The target is a DUF1540 domain-containing protein from Kineococcus: MATVNLDLTPIHQCSVDGCTFNAATACHAPTITVGDHGANHCGTFLGLPTKHGSTPAGHVGACQLADCTHNSDLSCTAPTIEVGTTASGSTECLTYAAA

The starting binder is an antibody Fv: VH: QITLKESGPTLVKPTQTLTLTCTFSGFSLSTEGIGVSWIRQPPGKALEWLASIWFDDSKANNPSLKSRLTVTKDTSKNQVVLTMTNMDPVDTATYYCARIRLDIETLKITTIWGQGTLVTVSS VL: DIQMTQSPSSLSTSVGDRVTITCRASQDNIHYLAWYQQKPGKAPKLLIYATDNLQSGVASRFSGSGSGTDFTFTISSLQPEDVATYFCQQENNIPFTFGQGTKLEIK

Co-folded model of the target and the binder:
């Protein structure tokens, strides 16, 4: 019986240093959700003073940005993504590309 | 069973320093994802978060009160202490401590509150 | 700072009625939103955490929903013991902030 492997898109870097799950530009949340009501946000962002910093880099668990060229059935097909802060101060997927 | 209890003076004069102790049981502040917060509620008004201290010694104070607040912990005694300087009658409130838990697997936050203690600031 | 605006400020309705209370955040992308019940002279009691999760030991008539900036708390069938003030709280960012509350009464 074949082993099922998850090949979820990894998060290469996250520059949002105020996030609980960000340590040394790595995301330590097991998975993240990209998008919130169609807006480009990291839907897993959390701004507590404590850090979760010992886990390997996380992956994209779901993407709600249905207009992104990398979105296939709410999954990300990009080889990696970057997460960062826009000029407006929100946390976003910087790899987002409108179709 | 998780319980938290606030203790300290109930009457403080203006300019004095308030020291409140949160004594808790049923959990350890050394456990990953655990924090304790202080929250106050002036009579008839909304709740206001004051400060938090976490298992890893990270801390935060409400920016509006930042220089007035100090929070410390003694994990071996199951205690968290809040110190608030230069008390004023507007600081009259019920003060609560609460356990905050970030579940590291589900990434969800839950809280359990103490009963609160009323602190009146009056000359 | 993220401001939480609750509506209505007070509500009077009958036993068995459906109760709806709303909470609006001044910033979007809120995922860590809690609902509390507070009775006079008592500490707040957590009912709903992370928007729509029922706290252990809380009656199933209580529920939460919403996302982004707009959140709803519902009591499916009001009971006499539900007379209280209800608050939302965001826990996404420091400072953690609370709604002003909704006082619920039975007419």
């Amino acid at each position: 019986m074949a082993t099922v492997n998850l090949d979820l898109t990894p998060i290469h870097q996250c520059s949002v240093d105020g996030c609980t799950f960000n340590a040394a530009t790595a995301c330590h949340a097991p998975t993240i959700t990209v998008g919130d009501h169609g807006a480009n946000h990291c839907g897993t962002f959390l701004g507590l003073p404590t850090k979760h910093g010992s886990t390997p880099a996380g992956h994209v668990g779901a993407c709600q940005l249905a207009d992104c060229t990398h979105n296939s059935d709410l999954s990300c097909t990009a080889p990696t993504i970057e997460v960062g802060t826009t000029a407006s101060g929100s946390t976003e997927c910087l790899t987002y590309a409108a179709a | 069973q998780i319980t938290l209890k606030e203790s300290g003076p109930t009457l403080v004069k203006p300019t004095q320093t308030l020291t409140l102790t949160c004594t808790f049981s049923g959990f350890s502040l050394s456990t990953e994802g655990i924090g304790v917060s202080w929250i106050r509620q002036p009579p008839g008004k909304a709740l206001e978060w004051l400060a938090s201290i976490w298992f890893d010694d990270s801390k935060a104070n409400n920016p509006s009160l930042k220089s007035r607040l100090t929070v410390t912990k003694d994990t071996s005694k199951n205690q968290v202490v809040l110190t608030m300087t230069n008390m004023d009658p507007v600081d009259t409130a019920t003060y609560y401590c609460a356990r905050i838990r970030l579940d590291i697997e589900t990434l969800k936050i839950t809280t359990i509150w103490g009963q609160g203690t009323l602190v009146t600031v009056s000359s | 700072d993220i401001q939480m605006t609750q509506s209505p400020s007070s509500l009077s309705t009958s036993v068995g009625d459906r109760v709806t209370i709303t909470c609006r955040a001044s910033q979007d992308n809120i995922h860590y939103l809690a609902w509390y019940q507070q009775k006079p002279g008592k500490a707040p009691k957590l009912l709903i955490y992370a928007t729509d999760n029922l706290q252990s030991g809380v009656a199933s008539r209580f529920s939460g929903s919403g996302s982004g900036t707009d959140f709803t708390f519902t009591i499916s069938s009001l009971q006499p013991e539900d007379v209280a003030t209800y608050f939302c709280q965001q826990e996404n960012n420091i400072p953690f902030t609370f709604g002003q509350g909704t006082k619920l009464e039975i007419k």

The site consists mostly of target loops, chiefly the stretch from Asp36 to Ser54, along with a patch around Phe21 and Pro30. The antibody's light chain (LC) lies along the earlier part of that stretch, while its heavy chain (HC) covers the later part and the patch. Binder residues carry an HC or LC label, and numbering is sequential along each chain. All structures and binding effects here are computed, with none measured. Each candidate is made from the template, meaning the best design so far.

The LC E91L candidate and the starting template bind the target about equally: true or false?

False; the candidate is predicted to bind better. In CDR-L3, LC Glu91 only grazes target Leu46 and Leu48, and leucine does the same. Removing a charge beside these hydrophobic residues may lower the cost of shedding water on binding. Elsewhere, HC Glu32 gains a hydrogen bond to target Ser54. This candidate becomes the template.

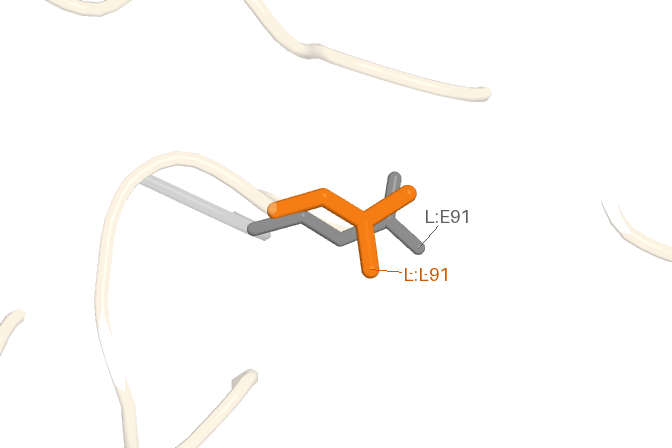
LC E91L is shown with the old side chain gray and the new one orange; target residues, blue in close-ups, are too distant to appear here. These views use one predicted model apiece and draw its polar contacts as dashes; the text follows the consensus of the predictions, so the two can differ.

Would you expect LC H31E to help this binder engage the target?

No, it should hinder engagement severely. LC His31 in CDR-L1 rests against target Asp36 and Gly43, hydrogen-bonding to the former and to the backbone of the latter. Glutamate keeps no lasting contact, probably because it cannot donate these bonds and is repelled by the aspartate. HC Leu102 also loses its packing against target Phe21 and Leu46. The template stands.

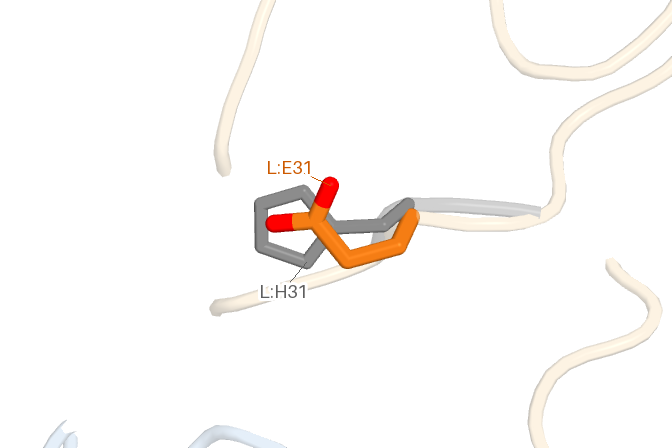
LC H31E is shown with the old binder laid onto the new pose and no target residue near enough to draw.

If the template acquires HC W54N and LC H31Y, which way does binding move?

Sharply downward, the prediction says. In the template, HC Trp54 of CDR-H2 lies against target Leu48, Pro49 and Thr50, while LC His31 holds target Asp36 and Gly43. The candidate cannot be placed reliably on the target, so its contacts are unknown. Losing either the broad indole ring or the histidine's hydrogen bonds could be responsible, and both swaps are dropped.

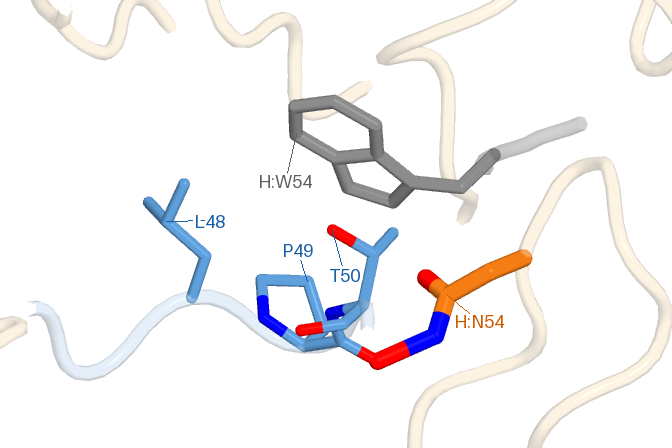
HC W54N is shown with target Leu48, Pro49 and Thr50.

HC E32S with LC N93S: keep or toss, binding-wise?

Either, since predicted binding is about the same. HC Glu32 in CDR-H1 hydrogen-bonds to target His52 and Ser54, whereas serine merely brushes His52. LC position 93 in CDR-L3 skims target Phe45 and Gly47 with either side chain. The glutamate's bonds may be worth little, or new contacts, such as HC Leu102 against target His52, may offset them. The template is unchanged.

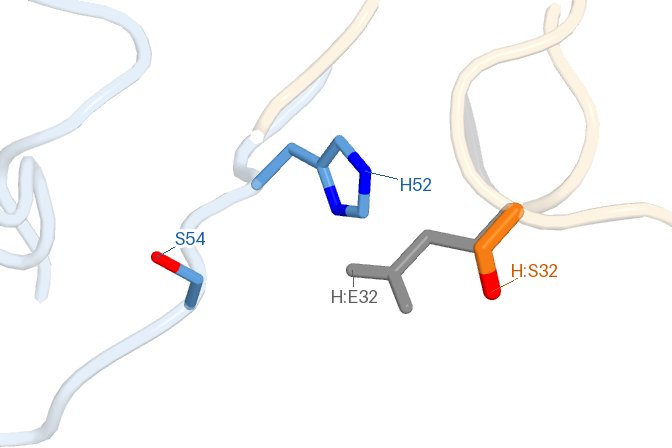
HC E32S is shown with target His52 and Ser54.

Can HC F55L be regarded as beneficial for engaging the target?

No, it is predicted to be detrimental. HC Phe55 in CDR-H2 has only a glancing contact with target Thr50, and leucine has none that persists, which hardly explains the decline. The cost may be indirect: HC Leu102 and HC Ile109 lose their packing against target Leu48, and HC Ser58 loses its bond to the target Thr50 backbone, although CDR-H1 gains contacts around target His52. The swap is discarded.

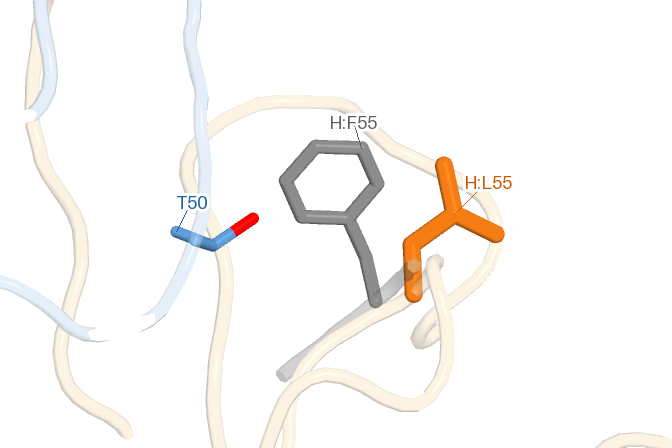
HC F55L is shown with target Thr50.

Could you please tell me whether the candidate with HC W54L and HC I109L loses or gains affinity relative to the template?

It loses a great deal of predicted affinity. HC Trp54 covers target Leu48, Pro49 and Thr50 in the template, and HC Ile109 of CDR-H3 meets target Leu46 and Leu48. No dependable binding geometry emerges for the candidate. Both replacements are hydrophobic, which suggests that this surface also demands a particular size or shape. Neither swap is retained.

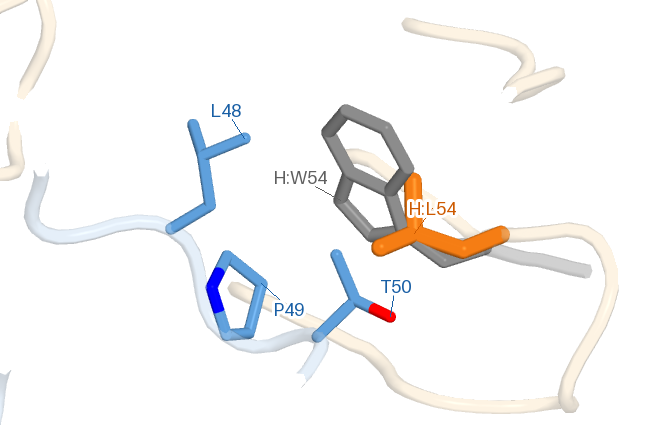
HC W54L is shown with target Leu48, Pro49 and Thr50, the candidate being laid onto the earlier design's pose.

True or false: the LC D28L candidate binds about as well as the template?

False; its computed binding is worse. LC Asp28 in CDR-L1 touches target His41 and hydrogen-bonds to it. Leucine spreads across target Asp36, His37 and His41 but cannot form that bond. In such a polar neighborhood, added hydrocarbon contact seems a poor substitute for a hydrogen-bonding group. The aspartate stays.

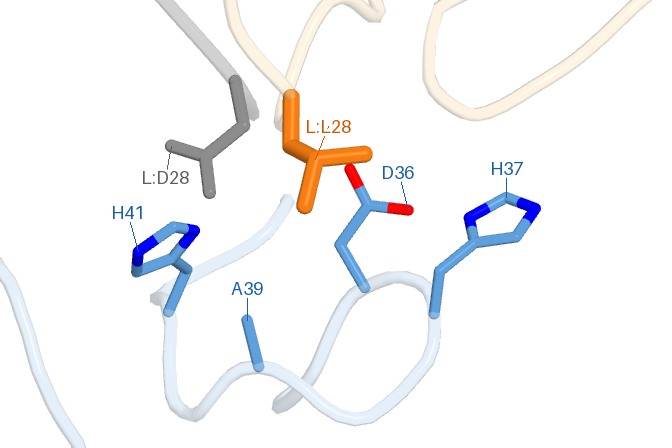
LC D28L is shown with target Asp36, His37, Ala39 and His41.

Should HC F55R together with LC D28T help the binder engage the target?

No, modelled engagement seems unaffected. Arginine gives up the faint contact between HC Phe55 and target Thr50. LC Thr28 still leans on target His41, and its hydrogen bond goes to target Asp36 instead. This fits a preference for a polar side chain at LC position 28, though the paired swaps could mask each other's effects. The template remains as it is.

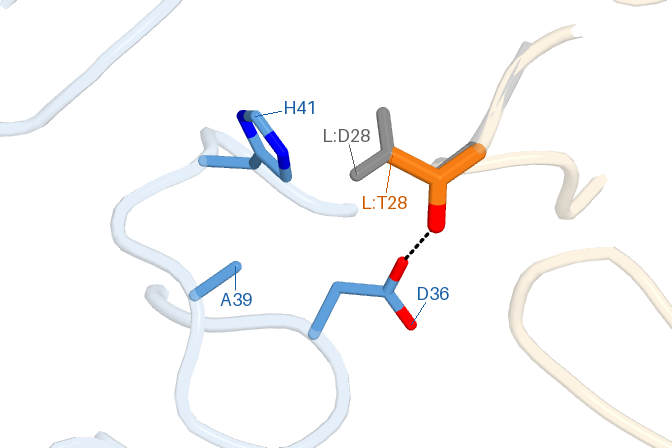
LC D28T is shown with target Asp36, Ala39 and His41.

Suppose the template takes on LC Y32L: in which direction would binding move?

Far downward, according to the prediction. LC Tyr32 in CDR-L1 hydrogen-bonds to the backbone of target Thr44 and packs against target Phe45 and Leu46. Leucine retains only the Leu46 contact, and HC Leu102 comes away from target Phe21 and Leu48. New bonds from CDR-L3 to the target backbone do not make up the difference. The large, flat side chain probably helps organize this hydrophobic cluster, and the template keeps it.

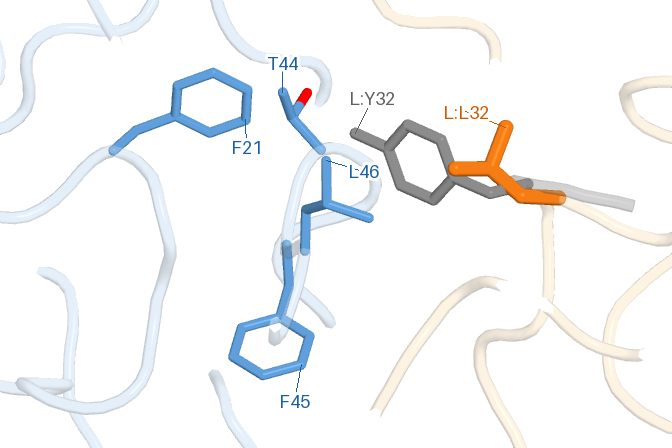
LC Y32L is shown with target Phe21, Thr44, Phe45 and Leu46.

As far as binding goes, is HC L107V plus HC I109L one to keep or to toss?

Either; computed binding hardly changes. Both CDR-H3 positions hold on to their partners, target Phe21 and Pro30 for HC Val107 and target Leu46 and Leu48 for HC Leu109. These spots appear to accept similar aliphatic side chains. The tolerance of HC I109L here also points to HC W54L as the likelier cause of their joint loss earlier. The template is not replaced.

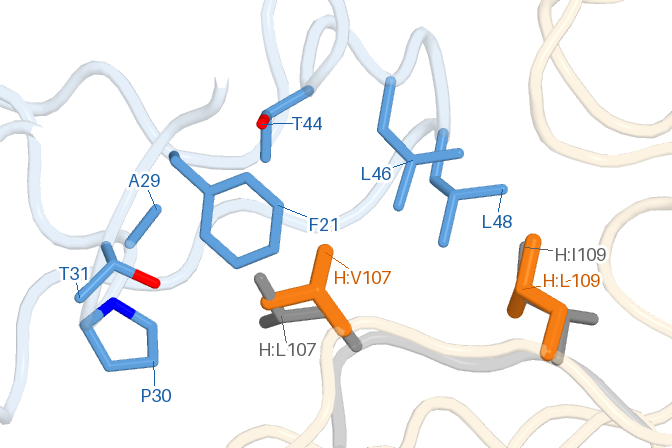
HC L107V and HC I109L are shown with target Phe21, Ala29, Pro30, Thr31, Thr44, Leu46 and Leu48.

Does the combination of HC F55N and LC Y32F count as beneficial for engagement?

No, it is predicted to be inconsequential. HC Asn55 grazes target Thr50 just as phenylalanine does. LC Phe32 stays against target Leu46 but gives up the Thr44 backbone bond and the Phe45 contact. Since leucine fares so much worse there, the aromatic ring seems to matter more than the hydroxyl, although new bonds from HC Asp56 and HC Ser58 to the target backbone may compensate. Neither swap goes forward.

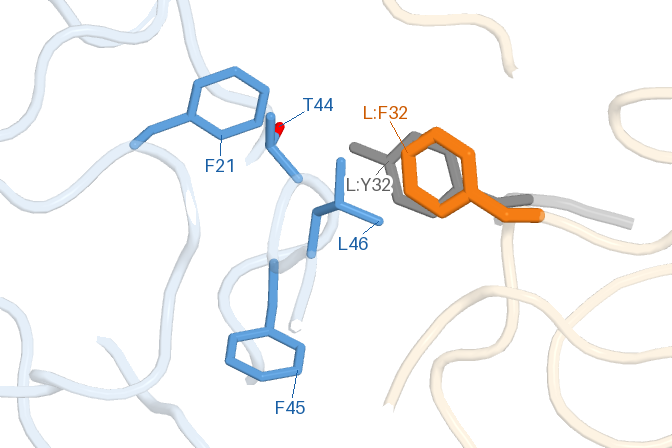
LC Y32F is shown with target Phe21, Thr44, Phe45 and Leu46.

Would you kindly say whether LC N29M gains or loses affinity against the template?

It is expected to lose affinity heavily. LC Asn29 in CDR-L1 nestles against target Asp36 and His41, bonding through its backbone to Asp36 and through its side chain to the Cys42 backbone. Methionine makes only fleeting contact with target Asp36, and neighboring LC Asp28 loses its bond to target His41. The short amide likely pins the loops together in a way that a longer, nonpolar side chain cannot. The template stands.

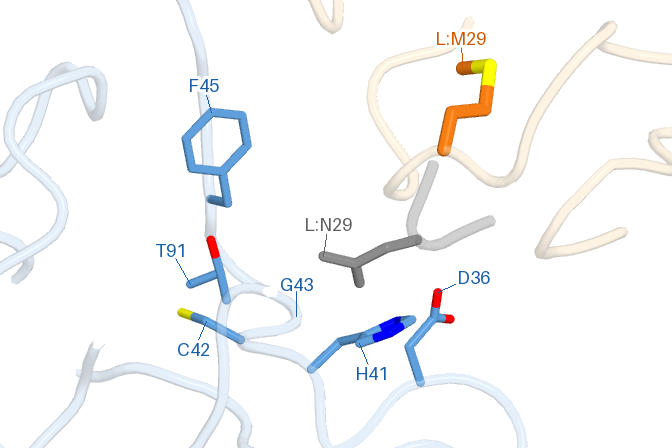
LC N29M is shown with target Asp36, His41, Cys42, Gly43, Phe45 and Thr91.

A candidate carrying HC I104G and LC N92A roughly matches the template in binding: true or false?

False; it binds better in the prediction. HC Ile104 in CDR-H3 simply rests on target His52, whereas glycine uses its backbone to hydrogen-bond with target His52 and Ser54, including the Ser54 backbone. HC Leu102 also gains packing and a backbone bond to target His52, while HC Glu32 loses its bonds to this segment. Glycine's small size and flexibility may let the loop draw closer. LC Ala92 preserves the asparagine's backbone-to-backbone bond with target Gly47. Neither swap is tested alone, so the credit belongs to the pair, and both enter the template.

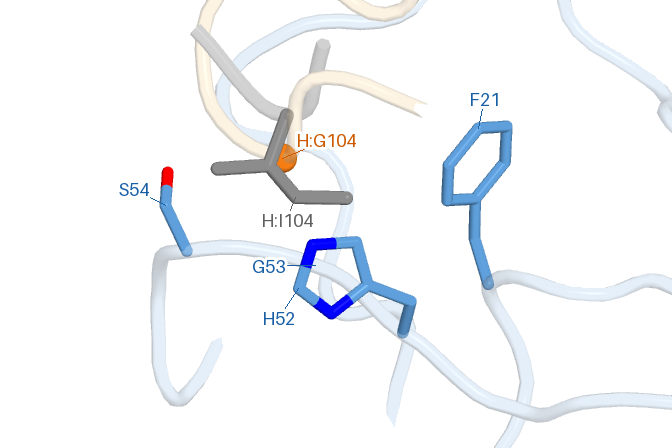
HC I104G is shown with target Phe21, His52, Gly53 and Ser54.

Would you expect HC A60I and LC A92Q to help the new template engage the target?

No, they should hinder it. HC position 60 in CDR-H2 contacts target Pro49 as either alanine or isoleucine. LC Gln92 keeps the bond to target Gly47 and adds one to the Phe45 backbone. However, HC Gly104 loses its backbone pairing with target Ser54, HC Glu105 leaves that same residue, and LC His31 trades its bond to target Asp36 for one to the Gly43 backbone. Extra bulk at either position may shift the fit, and both alanines stay.

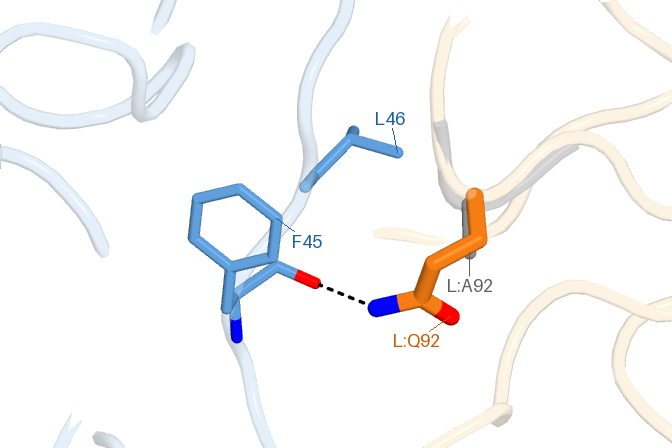
LC A92Q is shown with target Phe45 and Leu46.

Were the template to acquire HC G33T and HC S58T, where would binding go?

Probably nowhere; the prediction stays flat. In CDR-H1, HC Thr33 hydrogen-bonds to target His52, which glycine scarcely reaches. In CDR-H2, HC Thr58 still sits against target Pro49 and Thr50 but lacks serine's bond to the Pro49 backbone. HC Glu32 gains bonds to target Gly53 and Ser54 as CDR-H3 loses bonds to target His52 and Ser54, so the two loops seem to trade roles with no net benefit. The template is unchanged.

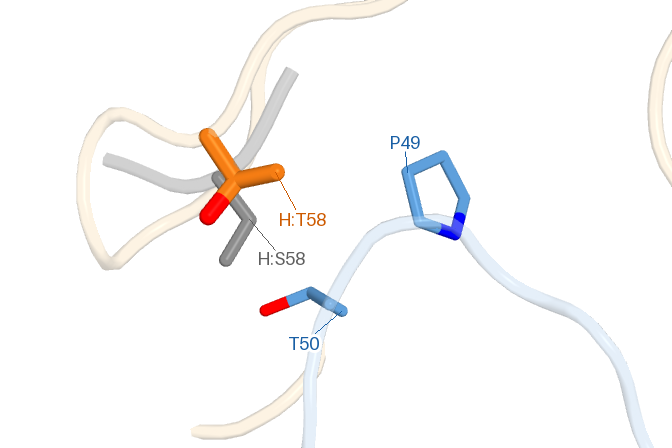
HC S58T is shown with target Pro49 and Thr50.

HC G104H: keep or toss, for binding's sake?

Toss; predicted binding worsens. Histidine packs against target His52, as the original isoleucine does, but glycine's backbone bonds to target His52 and Ser54 disappear. So do the HC Leu102 bond to target His52 and the HC Glu105 contact with target Ser54. This single swap supports the inference that a bulky side chain here holds the backbone away from its partners.

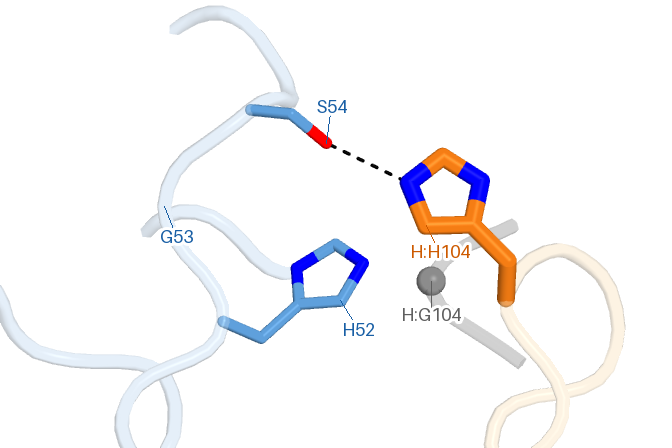
HC G104H is shown with target His52, Gly53 and Ser54.

The best design overall carries LC E91L, LC N92A and HC I104G: VH: QITLKESGPTLVKPTQTLTLTCTFSGFSLSTEGIGVSWIRQPPGKALEWLASIWFDDSKANNPSLKSRLTVTKDTSKNQVVLTMTNMDPVDTATYYCARIRLDGETLKITTIWGQGTLVTVSS VL: DIQMTQSPSSLSTSVGDRVTITCRASQDNIHYLAWYQQKPGKAPKLLIYATDNLQSGVASRFSGSGSGTDFTFTISSLQPEDVATYFCQQLANIPFTFGQGTKLEIK

It is predicted to bind far better than the starting antibody, with moderate confidence in the modelled interface.

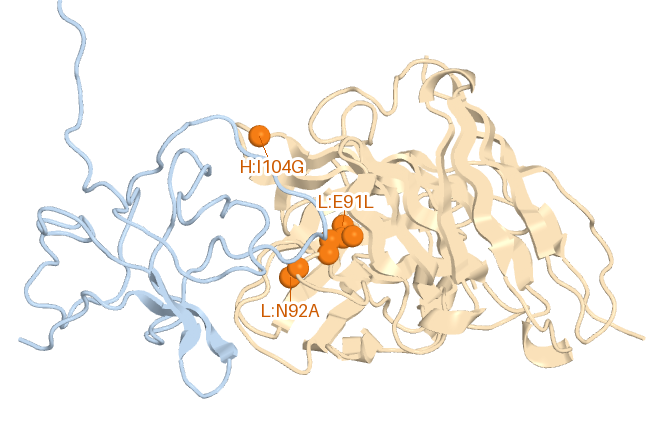
The whole final complex is shown with the target pale blue, the binder pale orange and the side chains that differ from the start as orange spheres.

For this target, the predictions favor a hydrophobic center over target Leu46, Leu48 and Pro49. That means tryptophan at HC 54, an aromatic ring at LC 32, and leucine in preference to glutamate at LC 91. Aliphatic side chains at HC 102, 107 and 109 extend the packing toward target Phe21 and Pro30, with some room for conservative swaps at the latter two.

At the flanks, they favor hydrogen bonds. Target Asp36 and the segment from His41 to Gly43 are best met by LC Asn29, LC His31 and a small polar residue at LC 28. Target His52 and Ser54 are best met by the binder's backbone, with glycine at HC 104.

The predictions argue against leucine in place of the central aromatics or HC Phe55, nonpolar side chains at LC 28 or 29, an acid at LC 31, bulk at HC 104, and enlarging HC Ala60 and LC Ala92 together.